Client: My target is a phytanoyl-CoA dioxygenase family protein from Mucorales: MTQLTSDHIKEFQTEGYTILHEALSPAELTMLHDEADLLGDHVMNQGYDLVRHLGCIIEPLECGYLDPPRKGAAYYKIDMKAYQDRRDQLTPGVADFLMTTVSRWAGDLLHGPSTDRSLYLLNEQYIIKPPRTSTISQFAWHRDADYYQDKEWEKELTVACWIALDDVDGDNGTVLIGSEGKGDDATQVKQIVEALAGSVVFMSSRLAHKSTGNGSSHFRRAFMPQYSSRPFLDRTSSLPLALAIPIQF

The starting design is a 64-residue minibinder: MTYEEVIEEAYDLIEKGKLSEDEQQRALDLIQILRNHARWESDEDIADEMLDLAEQLEDVIEAQ

A model of the two together, with the target as the first chain:
């Protein structure tokens, strides 16, 4: 397994991002690439336009591929074993990959050398940009924290682990990196990501970033799990905003 | 942007109806932003409003 170096961790702490090139094994890449295709085909066969209806985003456990869970929707969103059982019904091995390999990277970035290793799976999604959608499949400048509904959660650092499932560059829907913070200064492009399939772009929730549209003749697929140090629960219902699955170390 | 600011801007573009090229691009951006906000929104009525606005923005763009 490819590991983050101290330079990666320092870069994340100072710049709000770091890149681990070609981090996935061929088996891991194939597993995710095949699931991206499986779920993409499913939603399109149900009559959805990936861009216009779904905004290029497919949530594996919420897109309707699997039948509703036996114990109701919320339980697998907060319990590691229940999540793993559910996720393995779709594609065996993905939950283990999220709970061991990616969680170690996220933990190192969020905690560094700290002995406090509290970590939660916050969300997971595929981002799939169809060919020849250059003007309609871009994502505007944002920070991930912009989407949290509660000012308390806006203050909590999270990390998005954006995994390229295809080679990426400026022509096919890659990430453009700005700076941490708000305002026009943060949205000046510092880097256009060019990376081979299996690379991971780690982004702090405070980092301004966007992505280009996919003007190429091929699908561009990415998988983006997100992690937090605390569970993100709605204050009124106590239900998770998305996922709030504790990672056991 | 707060979800209130996103909703307000979406209503403004929908009401305008006839959009410049820059406004059409902004409407496309707002569709994506609305869907992302709805994913994180626990209030079903607010989430439904955001998704309805995204659909209305799609309709406005198609009418250009």
């Amino acid at each position: 397994m490819t590991q983050l170096t101290s330079d990666h961790i320092k870069e994340f702490q100072t710049e709000g991002y770091t890149i681990l090139h070609e981090a996935l094994s061929p088996a891991e890449l194939t597993m995710l690439h095949d699931e991206a295709d499986l779920l993409g085909d499913h939603v399109m066969n149900q009559g959805y336009d990936l861009v216009r209806h779904l905004g290029c985003i497919i949530e594996p456990l919420e897109c309707g591929y699997l039948d509703p869970p036996r114990k109701g929707a919320a339980y697998y969103k907060i319990d590691m074993k229940a999540y793993q059982d559910r996720r393995d019904q779709l594609t065996p091995g993905v939950a283990d990959f999220l709970m061991t390999t990616v969680s170690r990277w996220a933990g190192d970035l969020l905690h560094g050398p700290s002995t406090d290793r509290s970590l939660y799976l916050l969300n997971e999604q595929y981002i799939i940009k169809p060919p020849r959608t250059s003007t309609i499949s871009q994502f505007a400048w944002h920070r991930d924290a912009d989407y949290y509904q509660d000012k308390e959660w806006e203050k909590e650092l999270t990390v998005a682990c954006w995994i390229a499932l295809d080679d990426v560059d400026g022509d096919n829907g890659t990430v453009l990196i700005g700076s941490e913070g708000k305002g026009d200064d943060a949205t000046q492009v510092k880097q256009i990501v060019e990376a081979l399939a299996g690379s991971v772009v780690f982004m702090s929730s405070r980092l301004a970033h966007k992505s280009t549209g996919n003007g190429s003749s091929h699908f561009r697929r990415a998988f983006m799990p997100q992690y937090s140090s605390r569970p993100f629960l709605d204050r009124t219902s106590s239900l998770p905003l998305a996922l709030a699955i504790p990672i056991q170390f | 942007m707060t979800y209130e600011e996103v909703i307000e801007e979406a209503y403004d573009l929908i009401e305008k109806g006839k959009l410049s090229e820059d406004e059409q691009q902004r409407a496309l951006d707002l569709i994506q932003i609305l869907r992302n906000h709805a994913r994180w929104e626990s209030d079903e009525d607010i989430a439904d409003e955001m998704l309805d606005l995204a659909e209305q923005l799609e309709d406005v763009i198609e009418a250009q």

How does it sit?

Consultant: All structures and binding changes here come from computer prediction, not laboratory measurement. The binder docks through its second helix. Its Leu28, Asp29 and Gln32 lie along the target loop from Ile136 to Ala140, Arg39 pairs with target Glu59, and Trp40 nestles among target Leu122, Asn123, Tyr147, Tyr148, Leu241 and Ala242.

Client: Binder Glu41, in a loop, grazes target Gln149. Does E41M impair binding?

Consultant: No, it improves predicted binding and becomes the baseline. Met41 rests against target Gln149, which also gains a hydrogen bond to the binder's Trp40 backbone. An uncharged, flexible side chain probably settles there more easily.

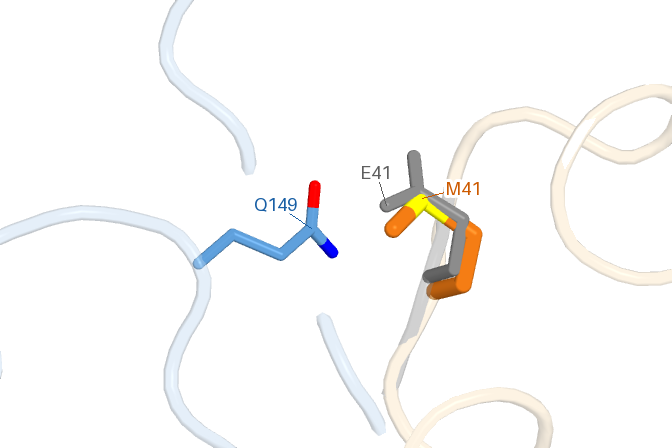
E41M, with the old side chain in gray, the new in orange and target Gln149 in blue. Dashes in these pictures mark polar contacts in a single prediction; the text goes by what most predictions agree on, which may be fewer bonds.

Client: Binder Asp29 hydrogen-bonds to target Gln138 and touches Ala140. If D29S were made, would binding suffer?

Consultant: Yes, predicted binding would suffer badly, so Asp29 stays. No reliable docking emerges; serine may be too short to support that loop contact.

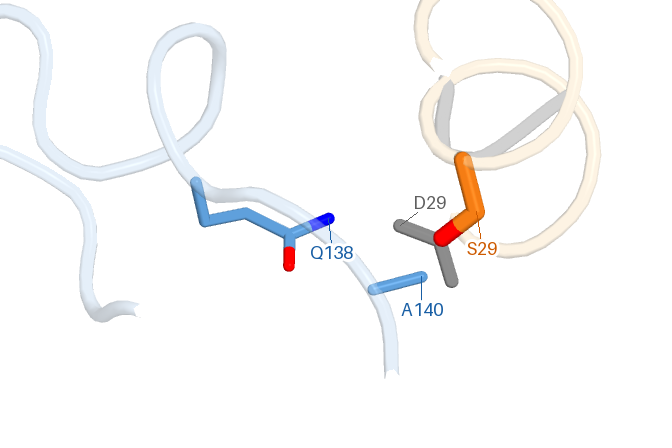
D29S, overlaid on the baseline pose, with target Gln138 and Ala140.

Client: Binder His37 leans on target Tyr147. Is it true that H37W would leave binding unaffected?

Consultant: No, predicted binding would drop sharply, and His37 stays. The binder's placement becomes uncertain, perhaps because the double ring is too bulky here.

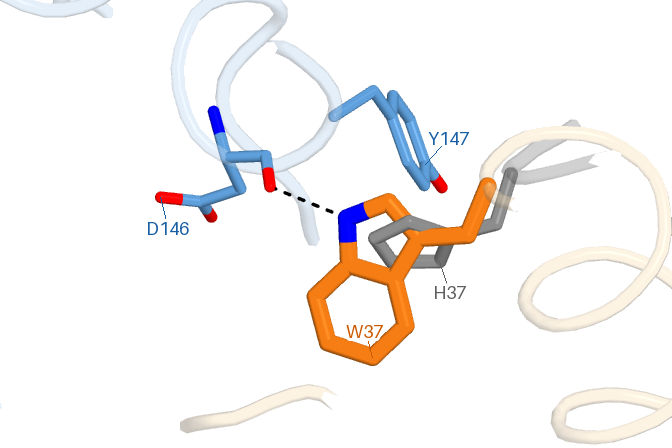
H37W beside target Asp146 and Tyr147.

Client: Binder Arg39 forms a salt bridge with target Glu59 and hydrogen-bonds to the target backbone at Leu54 and Ile57. Tell me what R39M does to affinity.

Consultant: It lowers predicted affinity greatly and is set aside. No convincing complex appears, plausibly because methionine supplies neither arginine's charge nor its hydrogen-bond donors.

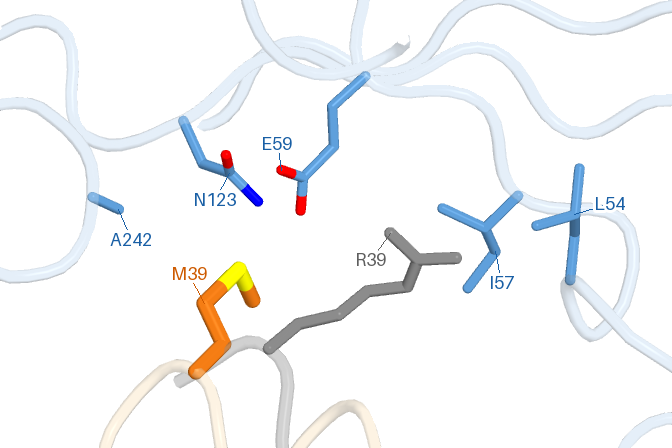
R39M among target Leu54, Ile57 and Glu59.

Client: Binder Ile33, in the second helix, only brushes target Ala140 and Tyr147. Does I33L impair binding?

Consultant: No, modelled binding improves, and Leu33 joins the baseline. It sits against target Ala140, perhaps because leucine's branching fits better. Binder Gln32 moves its hydrogen bond from the target's Gly55 backbone to that of Ala140. The binder's Met1 backbone gains one to target Asp146, while Arg35 loses one to target His53.

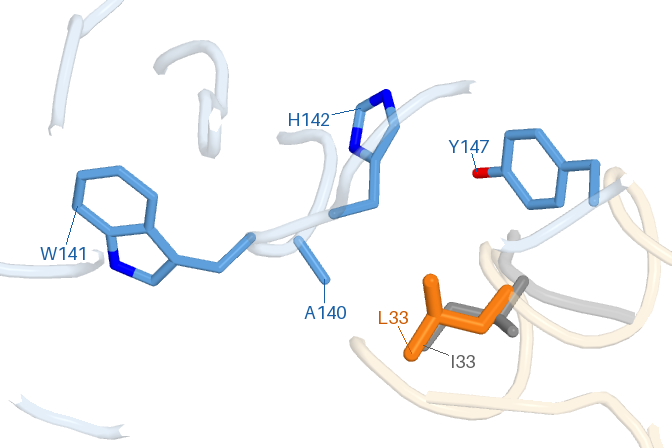
I33L near target Ala140 and Tyr147.

Client: Binder Asp29 now just rests on target Ala140. If D29N were made, would binding suffer?

Consultant: Yes, predicted binding would suffer severely, so the baseline stands. The variant cannot be placed reliably, and the contacts do not explain why.

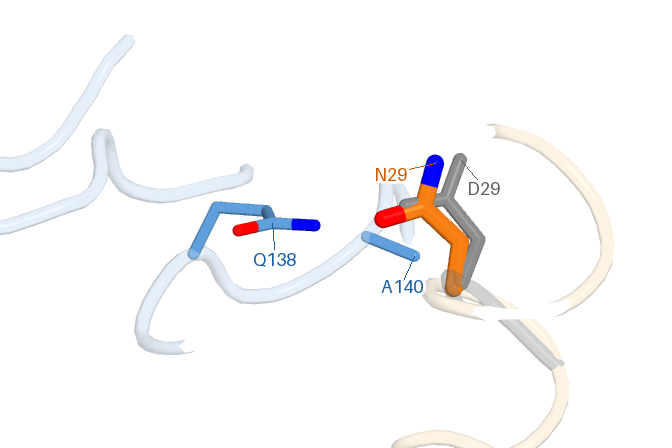
D29N, overlaid on the baseline pose, with target Gln138 and Ala140.

Client: Binder Gln32 meets target Phe139 and Ala140, and Trp40 fills its pocket. Would Q32L+W40Y leave binding unaffected?

Consultant: No, computed binding would drop steeply, and neither is kept. There is no trustworthy docking. Tyrosine may underfill the pocket, and leucine cannot make glutamine's hydrogen bond, but the pair does not separate these effects.

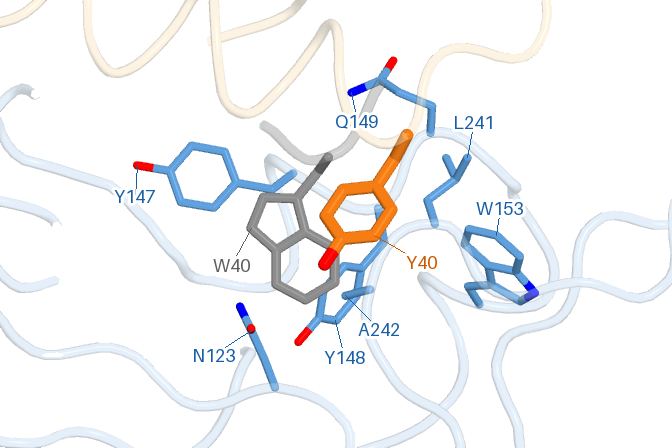
W40Y among target Tyr147, Tyr148, Leu241 and Ala242.

Client: Beside that pocket, binder Met41 lies against target Gln149. Tell me what W40T+M41Q does to affinity.

Consultant: It lowers expected affinity drastically, so both are dropped. The binding mode is unresolved. Threonine probably leaves much of the pocket empty, though losing methionine could contribute.

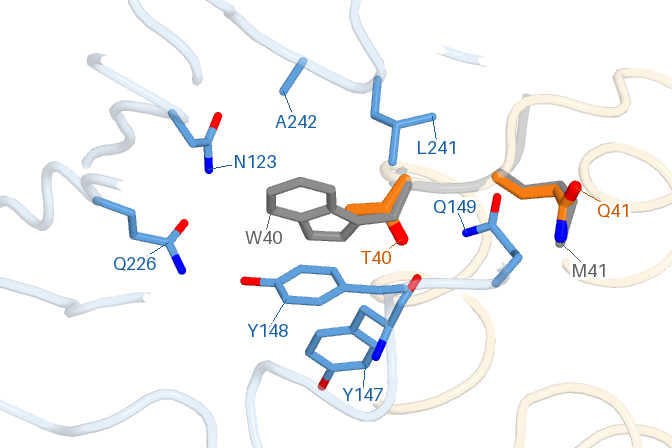
W40T+M41Q, overlaid on the baseline pose, with target Tyr147, Tyr148 and Gln149.

Client: Binder Arg35 hydrogen-bonds to the target backbone at Val51 and Arg52, while Glu58, in the binder's third helix, scarcely reaches Arg52. Does R35I+E58W impair binding?

Consultant: No, predicted binding improves, and both enter the baseline. Ile35 contacts target Leu54 and Gly55. Trp58 lies against target Arg52 and Ile136 and hydrogen-bonds to the Arg52 backbone, while binder Glu55 and Asp59 gain salt bridges to that arginine. Added nonpolar contact and a more engaged third helix may both help; neither mutation earns the credit alone.

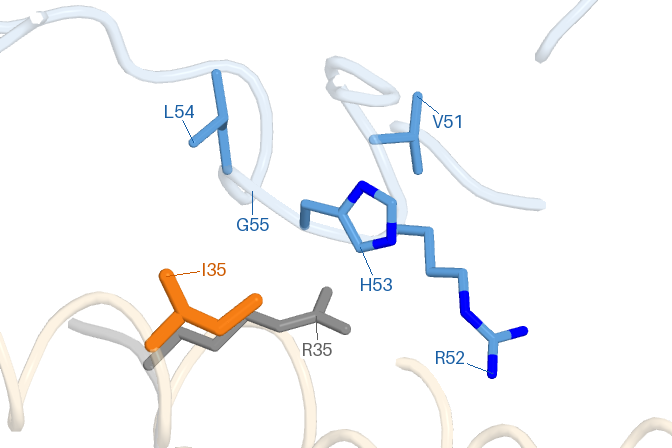
R35I beside the target stretch from Val51 to Gly55.

Client: With binder Ile35 on target Leu54 and Gly55, would binding suffer if I35M were made?

Consultant: No, it is predicted to hold steady, and Ile35 stays. Methionine keeps those contacts and adds target His53, suggesting that either nonpolar side chain serves.

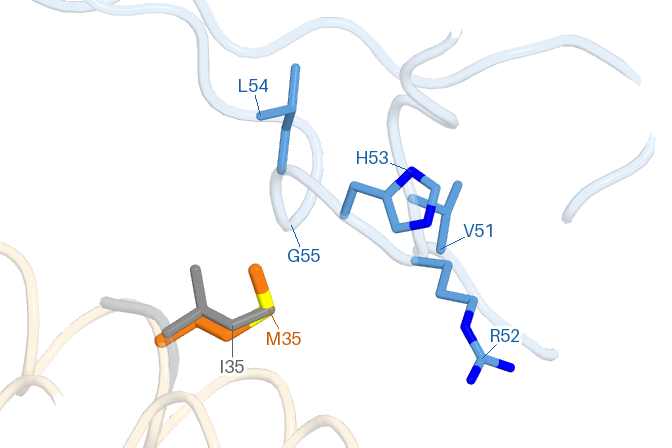
I35M near target His53, Leu54 and Gly55.

Client: Binder Gln25, in the second helix, hydrogen-bonds to target Gln138. Is it true that Q25M would leave binding unaffected?

Consultant: Yes, essentially unaffected in the prediction, so the baseline stands. Methionine only skims Gln138, which suggests that the hydrogen bond contributes little.

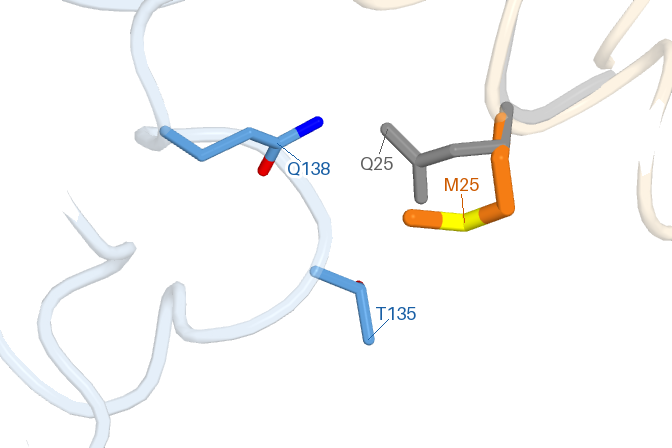
Q25M beside target Thr135 and Gln138.

Client: Binder Met1 bonds through its backbone to target Asp146, and Trp58 spans target Arg52 and Ile136. Tell me what M1S+W58Y does to affinity.

Consultant: It leaves predicted affinity about unchanged, and neither is adopted. Ser1 keeps the backbone bond, which needs no particular side chain. Tyr58 still touches Arg52 but loses the hydrogen bond and the Ile136 contact. Binder Asp59 loses its salt bridge too, though gains such as Asp29 bonding to target Gln138 may compensate.

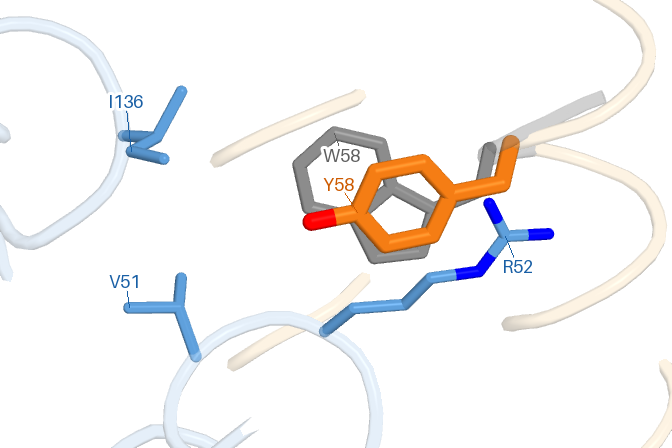
W58Y near target Val51, Arg52 and Ile136.

Client: Binder Asp29 still touches target Ala140. Does D29N impair binding on this baseline?

Consultant: No, modelled binding is left intact, though Asp29 is retained. Asn29 keeps the Ala140 contact, while binder Leu33 loses it. This mutation fares far worse without R35I+E58W, so the broader interface may cushion it.

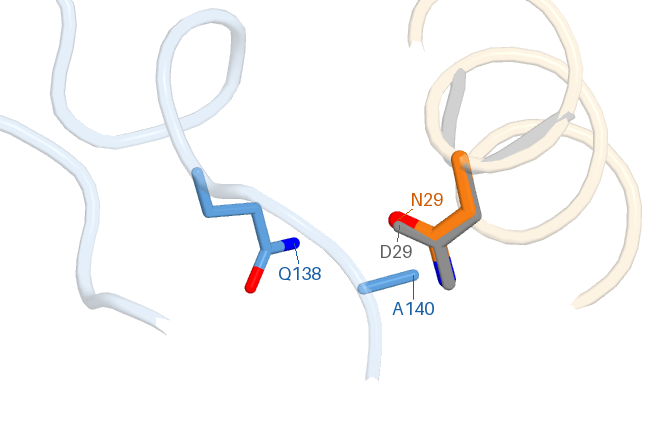
D29N beside target Gln138 and Ala140.

Client: Binder Gln32 rests on target Phe139. If Q32L were made alone, would binding suffer?

Consultant: No, it is expected to hold steady, and the baseline stays. Leu32 touches target Gly55, Ser137 and Phe139, so nonpolar contact seems sufficient. That casts suspicion on W40Y in the earlier pair, although the baselines differ.

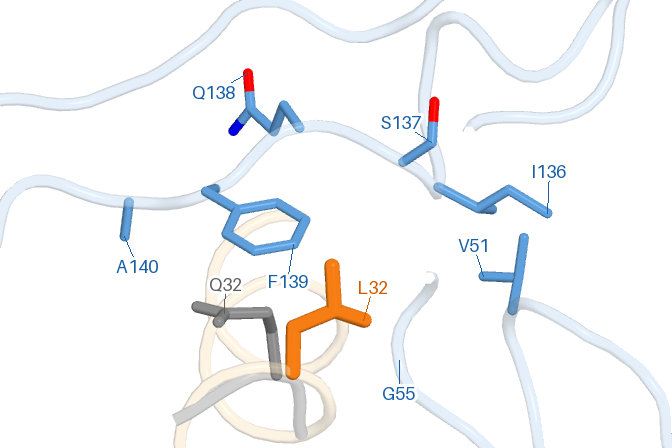
Q32L among target Gly55, Ser137 and Phe139.

Client: Binder Glu62, in the third helix, forms a salt bridge with target Arg52. Is it true that E62D would leave binding unaffected?

Consultant: Yes, computed binding is essentially unaffected, and Glu62 remains. The shorter aspartate keeps the bridge, so exact length seems unimportant.

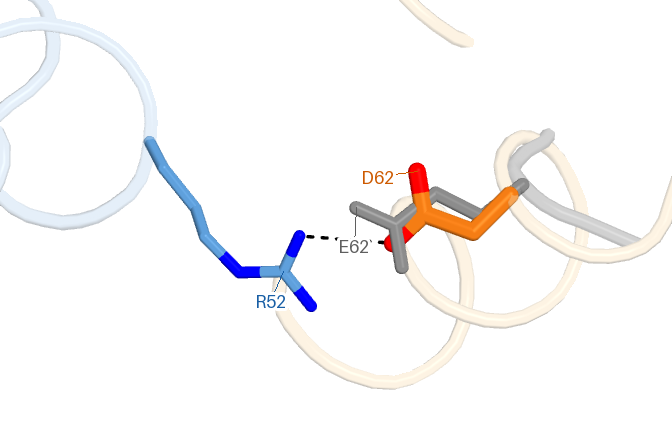
E62D beside target Arg52.

Client: Binder His37 still leans on target Tyr147. Tell me what H37F does to affinity.

Consultant: It leaves predicted affinity about the same and is not carried forward. Phe37 contacts target Asp146 and Tyr147. A single ring may fit where tryptophan does not, though the baseline has also changed.

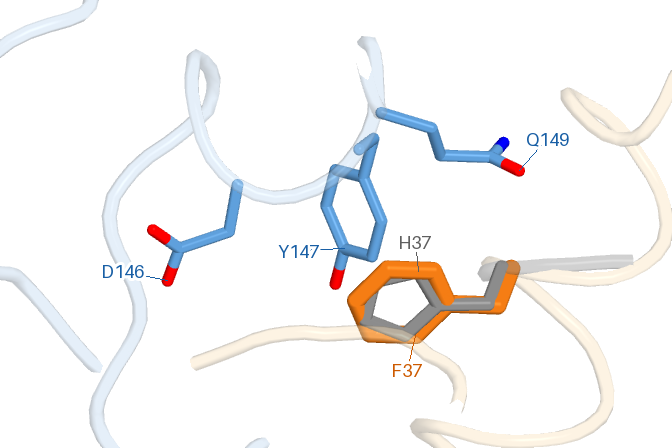
H37F near target Asp146, Tyr147 and Gln149.

Client: Binder Asn36 touches and hydrogen-bonds to target Tyr147, and Glu55 pairs with target Arg52. Does N36D+E55Y impair binding?

Consultant: No, predicted binding is left intact, and the baseline stands. Asp36 touches Tyr147 without the hydrogen bond, while Tyr55 trades the salt bridge for contact with target His53, possibly offsetting the losses.

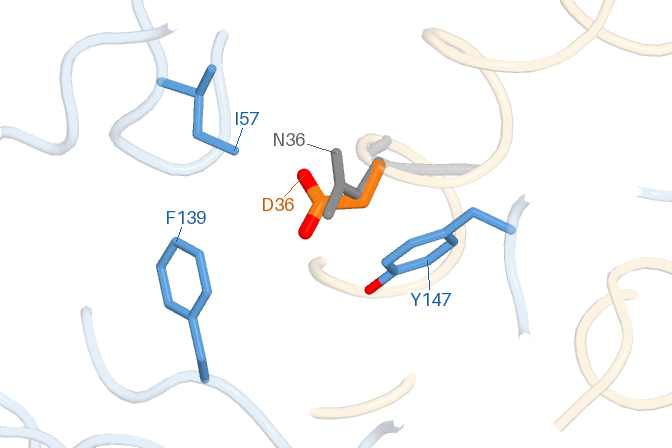
N36D among target Ile57, Phe139 and Tyr147.

Client: Which design ranks best overall?

Consultant: The one carrying I33L+R35I+E41M+E58W, with a confidently modelled interface and far better predicted binding than the start: MTYEEVIEEAYDLIEKGKLSEDEQQRALDLIQLLINHARWMSDEDIADEMLDLAEQLWDVIEAQ

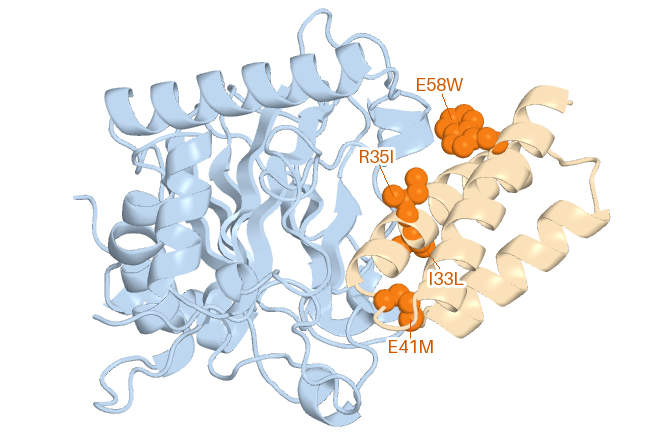
The final complex, with the target pale blue, the binder pale orange and side chains that differ from the start as orange spheres.

Client: What does this target want from a binder?

Consultant: The predictions favor a helix anchored by Trp40 in the target's largely hydrophobic pocket and by Arg39 against target Glu59 and the nearby backbone. Around these, they favor leucine at binder position 33, methionine at 41, and a nonpolar residue at 35 together with an aromatic at 58, with acidic third-helix residues facing target Arg52.

On that full interface, binder positions 25, 29, 32 and 36 tolerate some change, and 37 accepts either single ring tried. The predictions argue against removing Arg39 or, less certainly, shrinking Trp40. They also disfavor tryptophan at 37 and replacing Asp29, at least while the interface is less extensive.